# A helical minibinder against the Type IV secretion protein Rhs

The binder covers a mixed surface of helices and loops on the Type IV secretion protein Rhs from Pseudomonadota, where aromatic and aliphatic side chains lie beside exposed backbone. All structures and binding effects described here come from computational prediction, not from experiment.

Target: MPESQASCTKDSEVDKNIREARNHYNPFWFYDQVRNKGPWDYKQQGAQYQDLGNFNYGATGAAFGFPDTILYRMAGWAQRQAGTSKPAWGHPLGSSPYGDDPDDQEQIRHGIEYARCRCPS

Starting binder: ENYEERMRKYREAMREFRRAYRRMLRKARRESEEAAEEVRLLGMFKMEAAKSRKRMIIERHEAENQ

This is the structural model for those sequences.
Amino acid sequence: MPESQASCTKDSEVDKNIREARNHYNPFWFYDQVRNKGPWDYKQQGAQYQDLGNFNYGATGAAFGFPDTILYRMAGWAQRQAGTSKPAWGHPLGSSPYGDDPDDQEQIRHGIEYARCRCPS
Amino acid sequence: ENYEERMRKYREAMREFRRAYRRMLRKARRESEEAAEEVRLLGMFKMEAAKSRKRMIIERHEAENQ
Repeated sequence: MPESQASCTKDSEVDKNIREARNHYNPFWFYDQVRNKGPWDYKQQGAQYQDLGNFNYGATGAAFGFPDTILYRMAGWAQRQAGTSKPAWGHPLGSSPYGDDPDDQEQIRHGIEYARCRCPS
Repeated sequence: ENYEERMRKYREAMREFRRAYRRMLRKARRESEEAAEEVRLLGMFKMEAAKSRKRMIIERHEAENQ
């Protein structure tokens, strides 16, 4: 697990997004940011940004106030909607990884942990 | 921003969310019961997020009054 992605002192793009998420109250607003082709769908800028997208989703979702399990399950739901889920990955209402790619779930977890680091903004 | 403002914004957001959700569900039902079930799952996840956000507003208010 690379420690550089867990830094609490950097003013990265993700840190900006975390601050923005903390200033919104509408779950519909959050969904609009992270959905396919939304402003925070970083893989639209290139496949190499998929990990960033998952990390950002976890980090901003935690900052917004989603319980961890809901963030994981919604990612599984989104994977099913895309038609790219696999039976071995389960279902959003079942067990981990809730219908999502386990590698994506790991990046989401890293983002959640990052957002919960106590950092001055 | 104080508690009353945060709760007002939350309530406005919830009204908008419920209205949009009902529209999405009606549209999905016209397509299939399977489509409607997927919208219901999304609604359930969003409602859990909304409950958590409301708890955060209340908890912040209680902490500010201690």

The binder's first helix runs past target Tyr25, Asn26 and Phe28, while its second stretches from target Trp77 across Ile70 to Gly65 and Tyr25. Each design is made from, and compared with, the current lead, initially the starting binder.

## R6F/L41M/M56G

With R6F/L41M/M56G, predicted affinity falls. In the lead, binder Arg6 meets target Tyr25, binder Leu41 lies against target Trp77 and Leu93, and binder Met56 covers target Gly65. Glycine removes a side chain and may loosen the helix, but the design has no reliable placement and no single swap can be blamed.

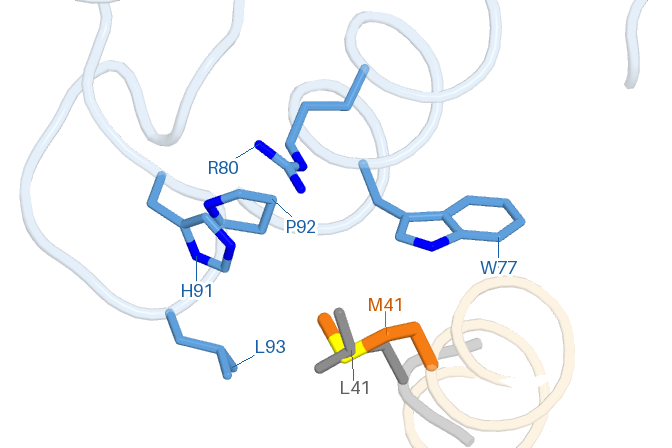
L41M is shown with the old side chain gray, the new one orange, and target residues including Trp77 and Leu93 blue. Throughout, dashed lines are the polar contacts of just the one model drawn; the text counts only contacts that most of the models share.

## K9M

K9M lowers predicted affinity. Lys9, in the binder's first helix, rests against target Tyr25. Methionine keeps a long chain without the charge, so the charge may matter, although the new complex is too uncertain to show how.

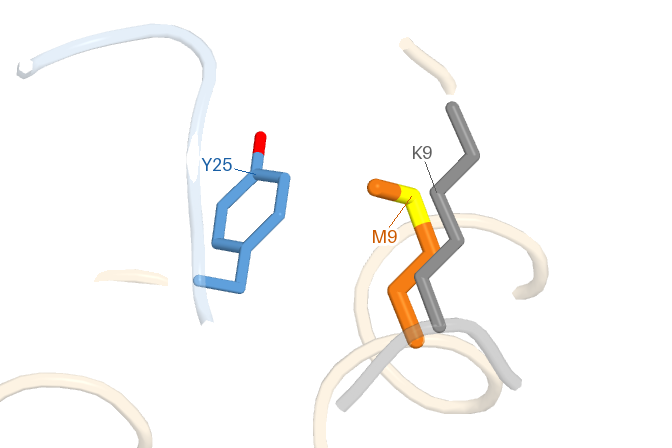
K9M appears beside target Tyr25.

## A13G

Predicted affinity holds steady with A13G, and the lead stays. Binder Ala13 sits against target Asn26, whereas glycine only grazes that residue and its neighbour Tyr25. Binder Arg53 gains packing with target Phe64. The alanine methyl seems to contribute little.

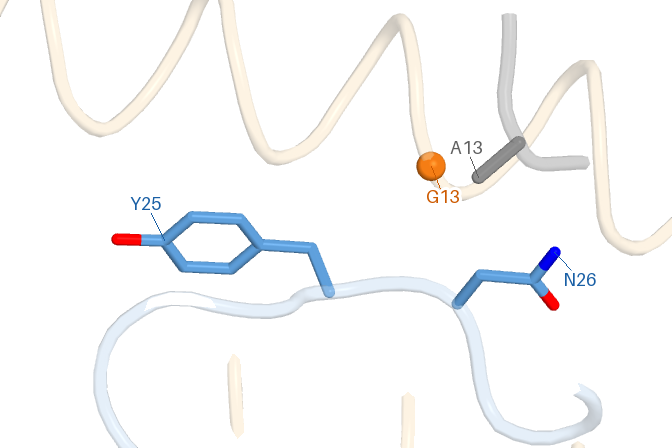
A13G is drawn with target Tyr25 and Asn26.

## L42E/F45E

L42E/F45E brings a fall in predicted affinity. Both original second-helix residues contact target Trp77, and binder Phe45 also reaches target Ile70, Arg73, Met74 and Pro92. No dependable binding mode emerges for the glutamates, plausibly because burying charges on this largely nonpolar patch is costly.

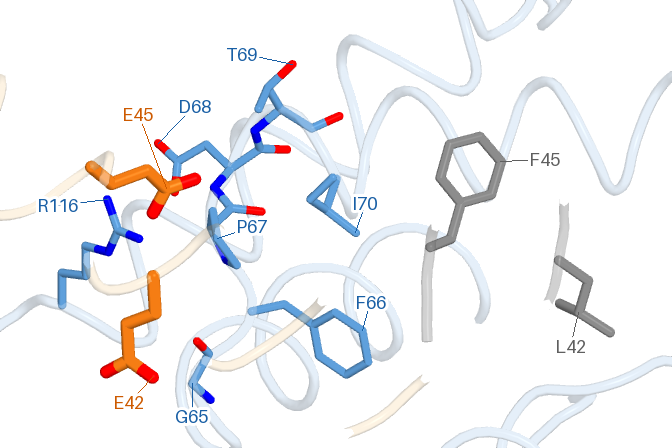
L42E/F45E, overlaid on the earlier design's pose, is shown near target Phe66, Pro67 and Ile70.

## E16I

Predicted affinity drops with E16I. Glu16, in the binder's first helix, only brushes target Asn26, and the isoleucine design cannot be placed with confidence. The contacts do not explain the loss.

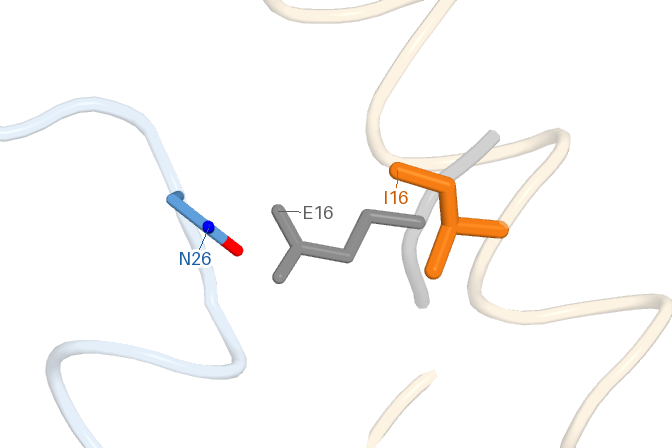
E16I appears next to target Asn26.

## A13H/F45V

Combining A13H and F45V reduces predicted affinity. Histidine adds bulk where binder Ala13 meets target Asn26, while valine removes the ring spanning target Ile70, Met74 and Trp77. Either crowding or lost packing could be responsible, and the new contacts are unresolved.

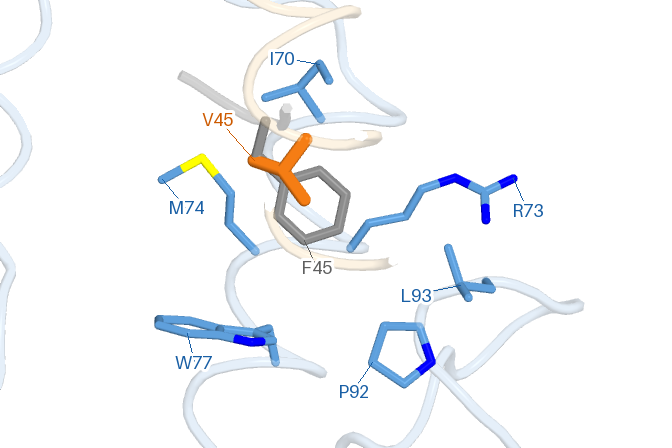
F45V is shown among target Ile70, Arg73, Met74, Trp77, Pro92 and Leu93.

## E38Y/L42W

For E38Y/L42W, predicted affinity falls. Binder Glu38 hydrogen-bonds to target Trp77 and Gln81 and forms a salt bridge with target Arg80, while binder Leu42 leans on the same tryptophan. Two large rings may not fit here, though no trustworthy complex is available to confirm this.

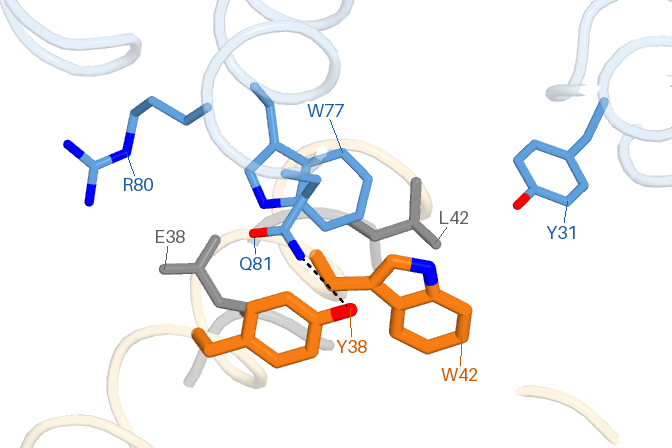
E38Y/L42W is drawn with target Tyr31, Trp77, Arg80 and Gln81.

## A13Y/R53V

A13Y/R53V lowers predicted affinity. Binder Arg53 reaches from the second helix to hydrogen-bond with the backbone of target Arg22, His24 and Phe64, which a valine side chain cannot do. Tyrosine may also crowd target Asn26. The design's position is uncertain, and the two effects cannot be separated.

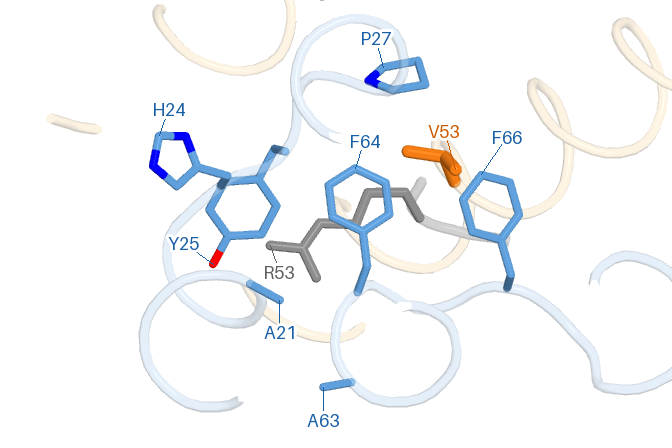
R53V appears with target residues including His24, Tyr25 and Phe64.

## S52N

Predicted affinity rises sharply with S52N, which becomes the current lead. Both side chains hydrogen-bond from the second helix to the backbone of target Gly65, but packing shifts from target Pro67 to Gly65. Binder Tyr10, Tyr21 and Ala49 gain contacts with target Tyr25, Phe28 and Phe64, respectively. The longer amide may make its bond at a spacing that lets both helices settle better.

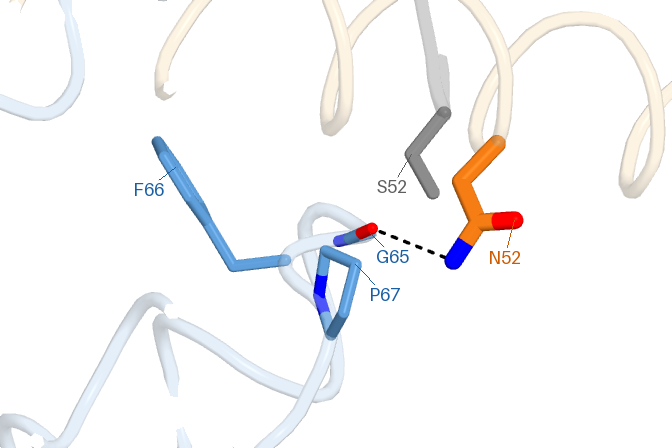
S52N is shown beside target Gly65, Phe66 and Pro67.

## A20T/R60E

A20T/R60E raises predicted affinity, and both swaps are kept. Binder Thr20 contacts target Phe28, as alanine did. Binder Arg60 has no steady partner, whereas Glu60 lightly touches target Arg22. Binder Asn52 picks up target Pro67, and binder Ala49 loses target Phe64. Fuller packing or a more favorable charge could explain the gain, but neither swap is tested alone.

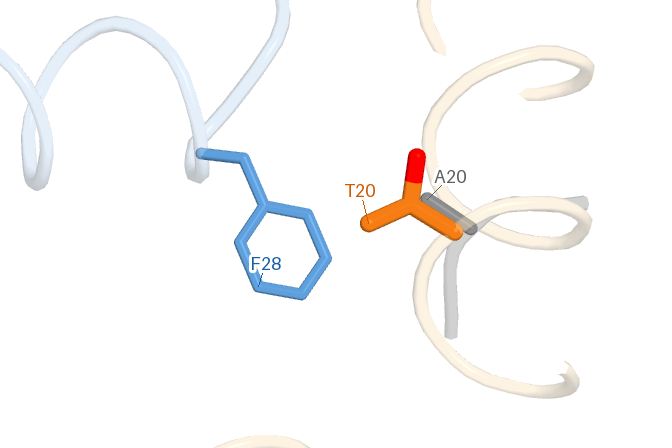
A20T is drawn against target Phe28.

## E38N/L42M

E38N/L42M leaves predicted affinity about level and is not adopted. Binder Asn38 keeps a hydrogen bond to target Trp77 but lacks the one to target Gln81, suggesting that bond is dispensable. Methionine, flexible and nonpolar, takes over leucine's contact with the tryptophan.

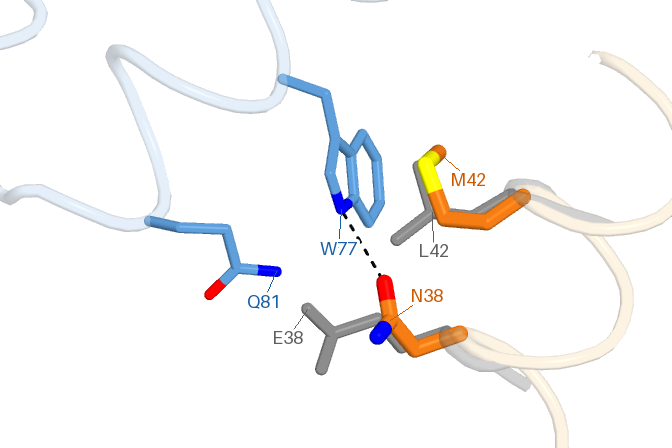
E38N/L42M appears with target Trp77 and Gln81.

## Y10F

With Y10F, predicted affinity is essentially unchanged, so the lead stands. Either ring on the binder's first helix lies against target Tyr25, which implies that the binder's hydroxyl adds little.

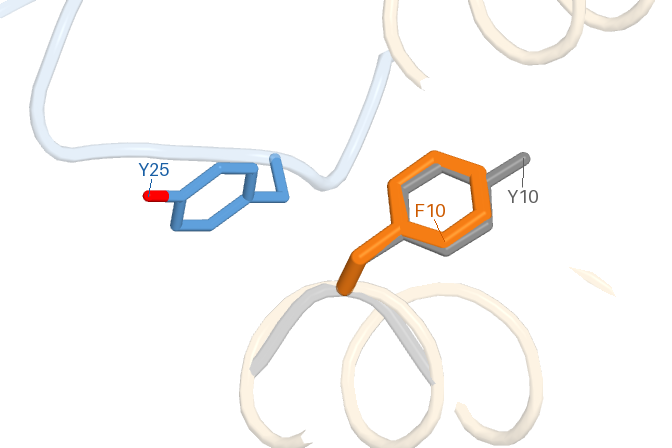
Y10F is shown next to target Tyr25.

## L41V/A50V

Predicted affinity stays much the same for L41V/A50V, and neither swap is retained. The shorter binder Val41 keeps target Trp77 but loses Leu93, while binder Val50 firms up a glancing contact with target Pro27. Binder Glu48 and Ala49 gain target Pro67 and Phe64, respectively. These changes may offset one another.

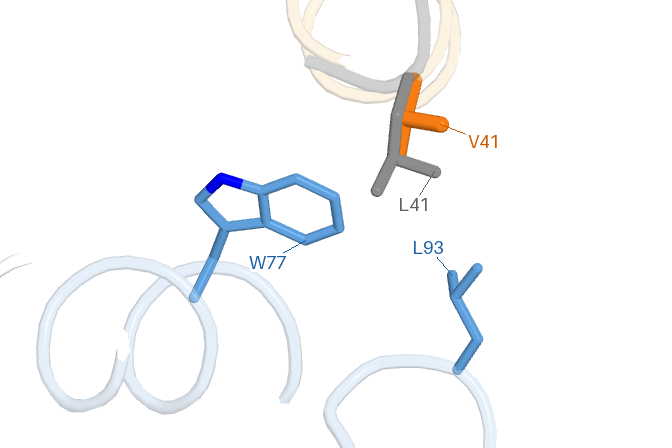
L41V is drawn with target Trp77 and Leu93.

## F17M/L42I

With F17M/L42I, predicted affinity falls steeply. Binder Met17 still meets target Pro27 and Phe28, and binder Ile42 still meets target Trp77. Binder Arg53 trades its bond to the backbone of target His24 for one to Ala63. Such similar contacts do not account for so large a loss. The missing ring or the branched isoleucine may fit less snugly.

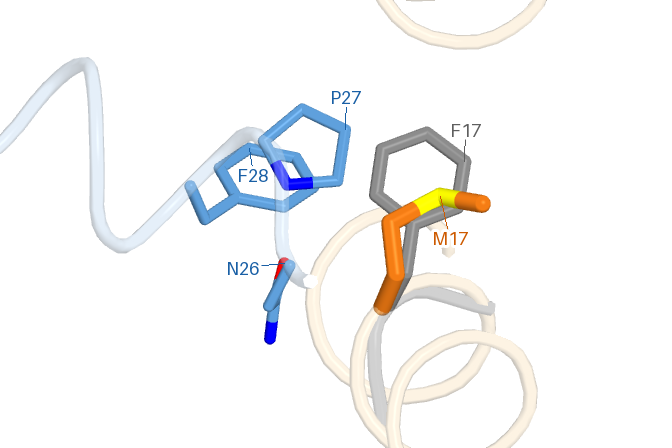
F17M appears beside target Asn26, Pro27 and Phe28.

## Y10W/K46L/A50G

Predicted affinity rises with Y10W/K46L/A50G, making this the current lead. Binder Lys46 contacts target Pro27 and Phe28, and leucine extends that reach to target Tyr31, Phe66 and Met74. Binder Trp10 stays on target Tyr25, while binder Gly50, like alanine, only skims target Pro27. Binder Met14 now meets that proline, and binder Glu38 exchanges packing against target Trp77 for a backbone hydrogen bond to it and a salt bridge with target Arg80. Leucine plausibly suits its nonpolar pocket better than lysine, but the gain belongs to the three swaps together.

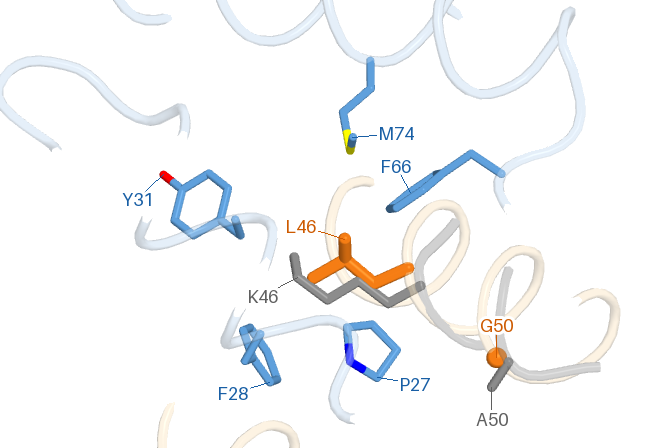
K46L/A50G is shown with target Pro27, Phe28, Tyr31, Phe66 and Met74.

## R53K

R53K makes little difference to predicted affinity and is not carried forward. Lysine preserves the hydrogen bonds to the backbone of target Arg22, His24 and Phe64 and the contact with target Tyr25, although binder Trp10 loses touch with that ring. Either long, positively charged donor appears to serve.

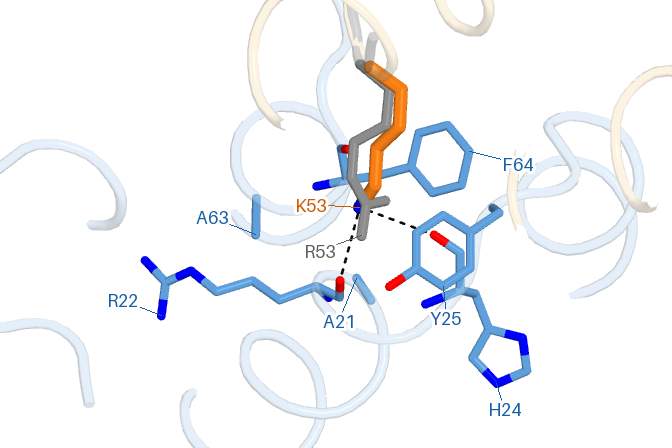
R53K is drawn among target residues including Arg22, His24, Tyr25 and Phe64.

## The final design and what the target favors

The best design overall carries Y10W/A20T/K46L/A50G/S52N/R60E. Its predicted affinity is far above that of the start, and its interface is modelled with confidence.

Final binder: ENYEERMRKWREAMREFRRTYRRMLRKARRESEEAAEEVRLLGMFLMEAGKNRKRMIIEEHEAENQ

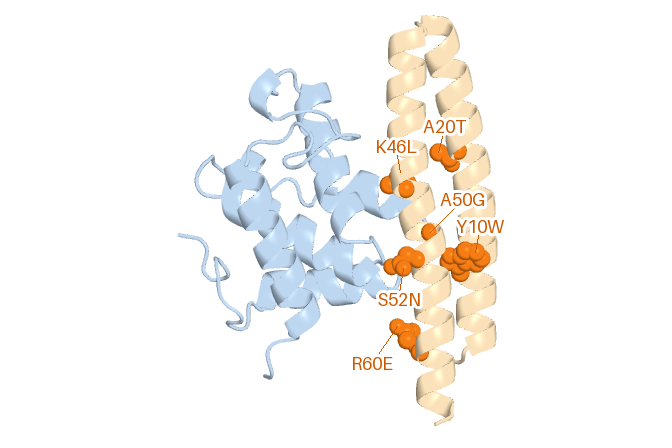
The whole final complex shows the target in pale blue and the binder in pale orange, with side chains that differ from the start as orange spheres.

The predictions favor a nonpolar core on the binder's second helix: Phe45 against target Ile70, Met74 and Trp77, medium-sized side chains at binder positions 41 and 42, and binder Leu46 among target Phe28, Tyr31 and Phe66. On the first helix, they favor an aromatic ring at position 10 beside target Tyr25, a small residue at 13, and binder Phe17 and Thr20 against target Phe28.

Around this core, they favor hydrogen bonds to the target's backbone. Asparagine at binder position 52, bonded to target Gly65, is the clearest single predicted gain. Binder position 53 accepts arginine or lysine, and position 38 accepts glutamate or asparagine next to target Trp77.

The predictions disfavor the nonpolar swaps K9M and E16I. Less certainly, because the evidence comes from combined swaps, they argue against charges at binder positions 42 and 45, losing the rings at 17 or 45, bulky rings at 13, 38 or 42, and a short nonpolar residue at 53.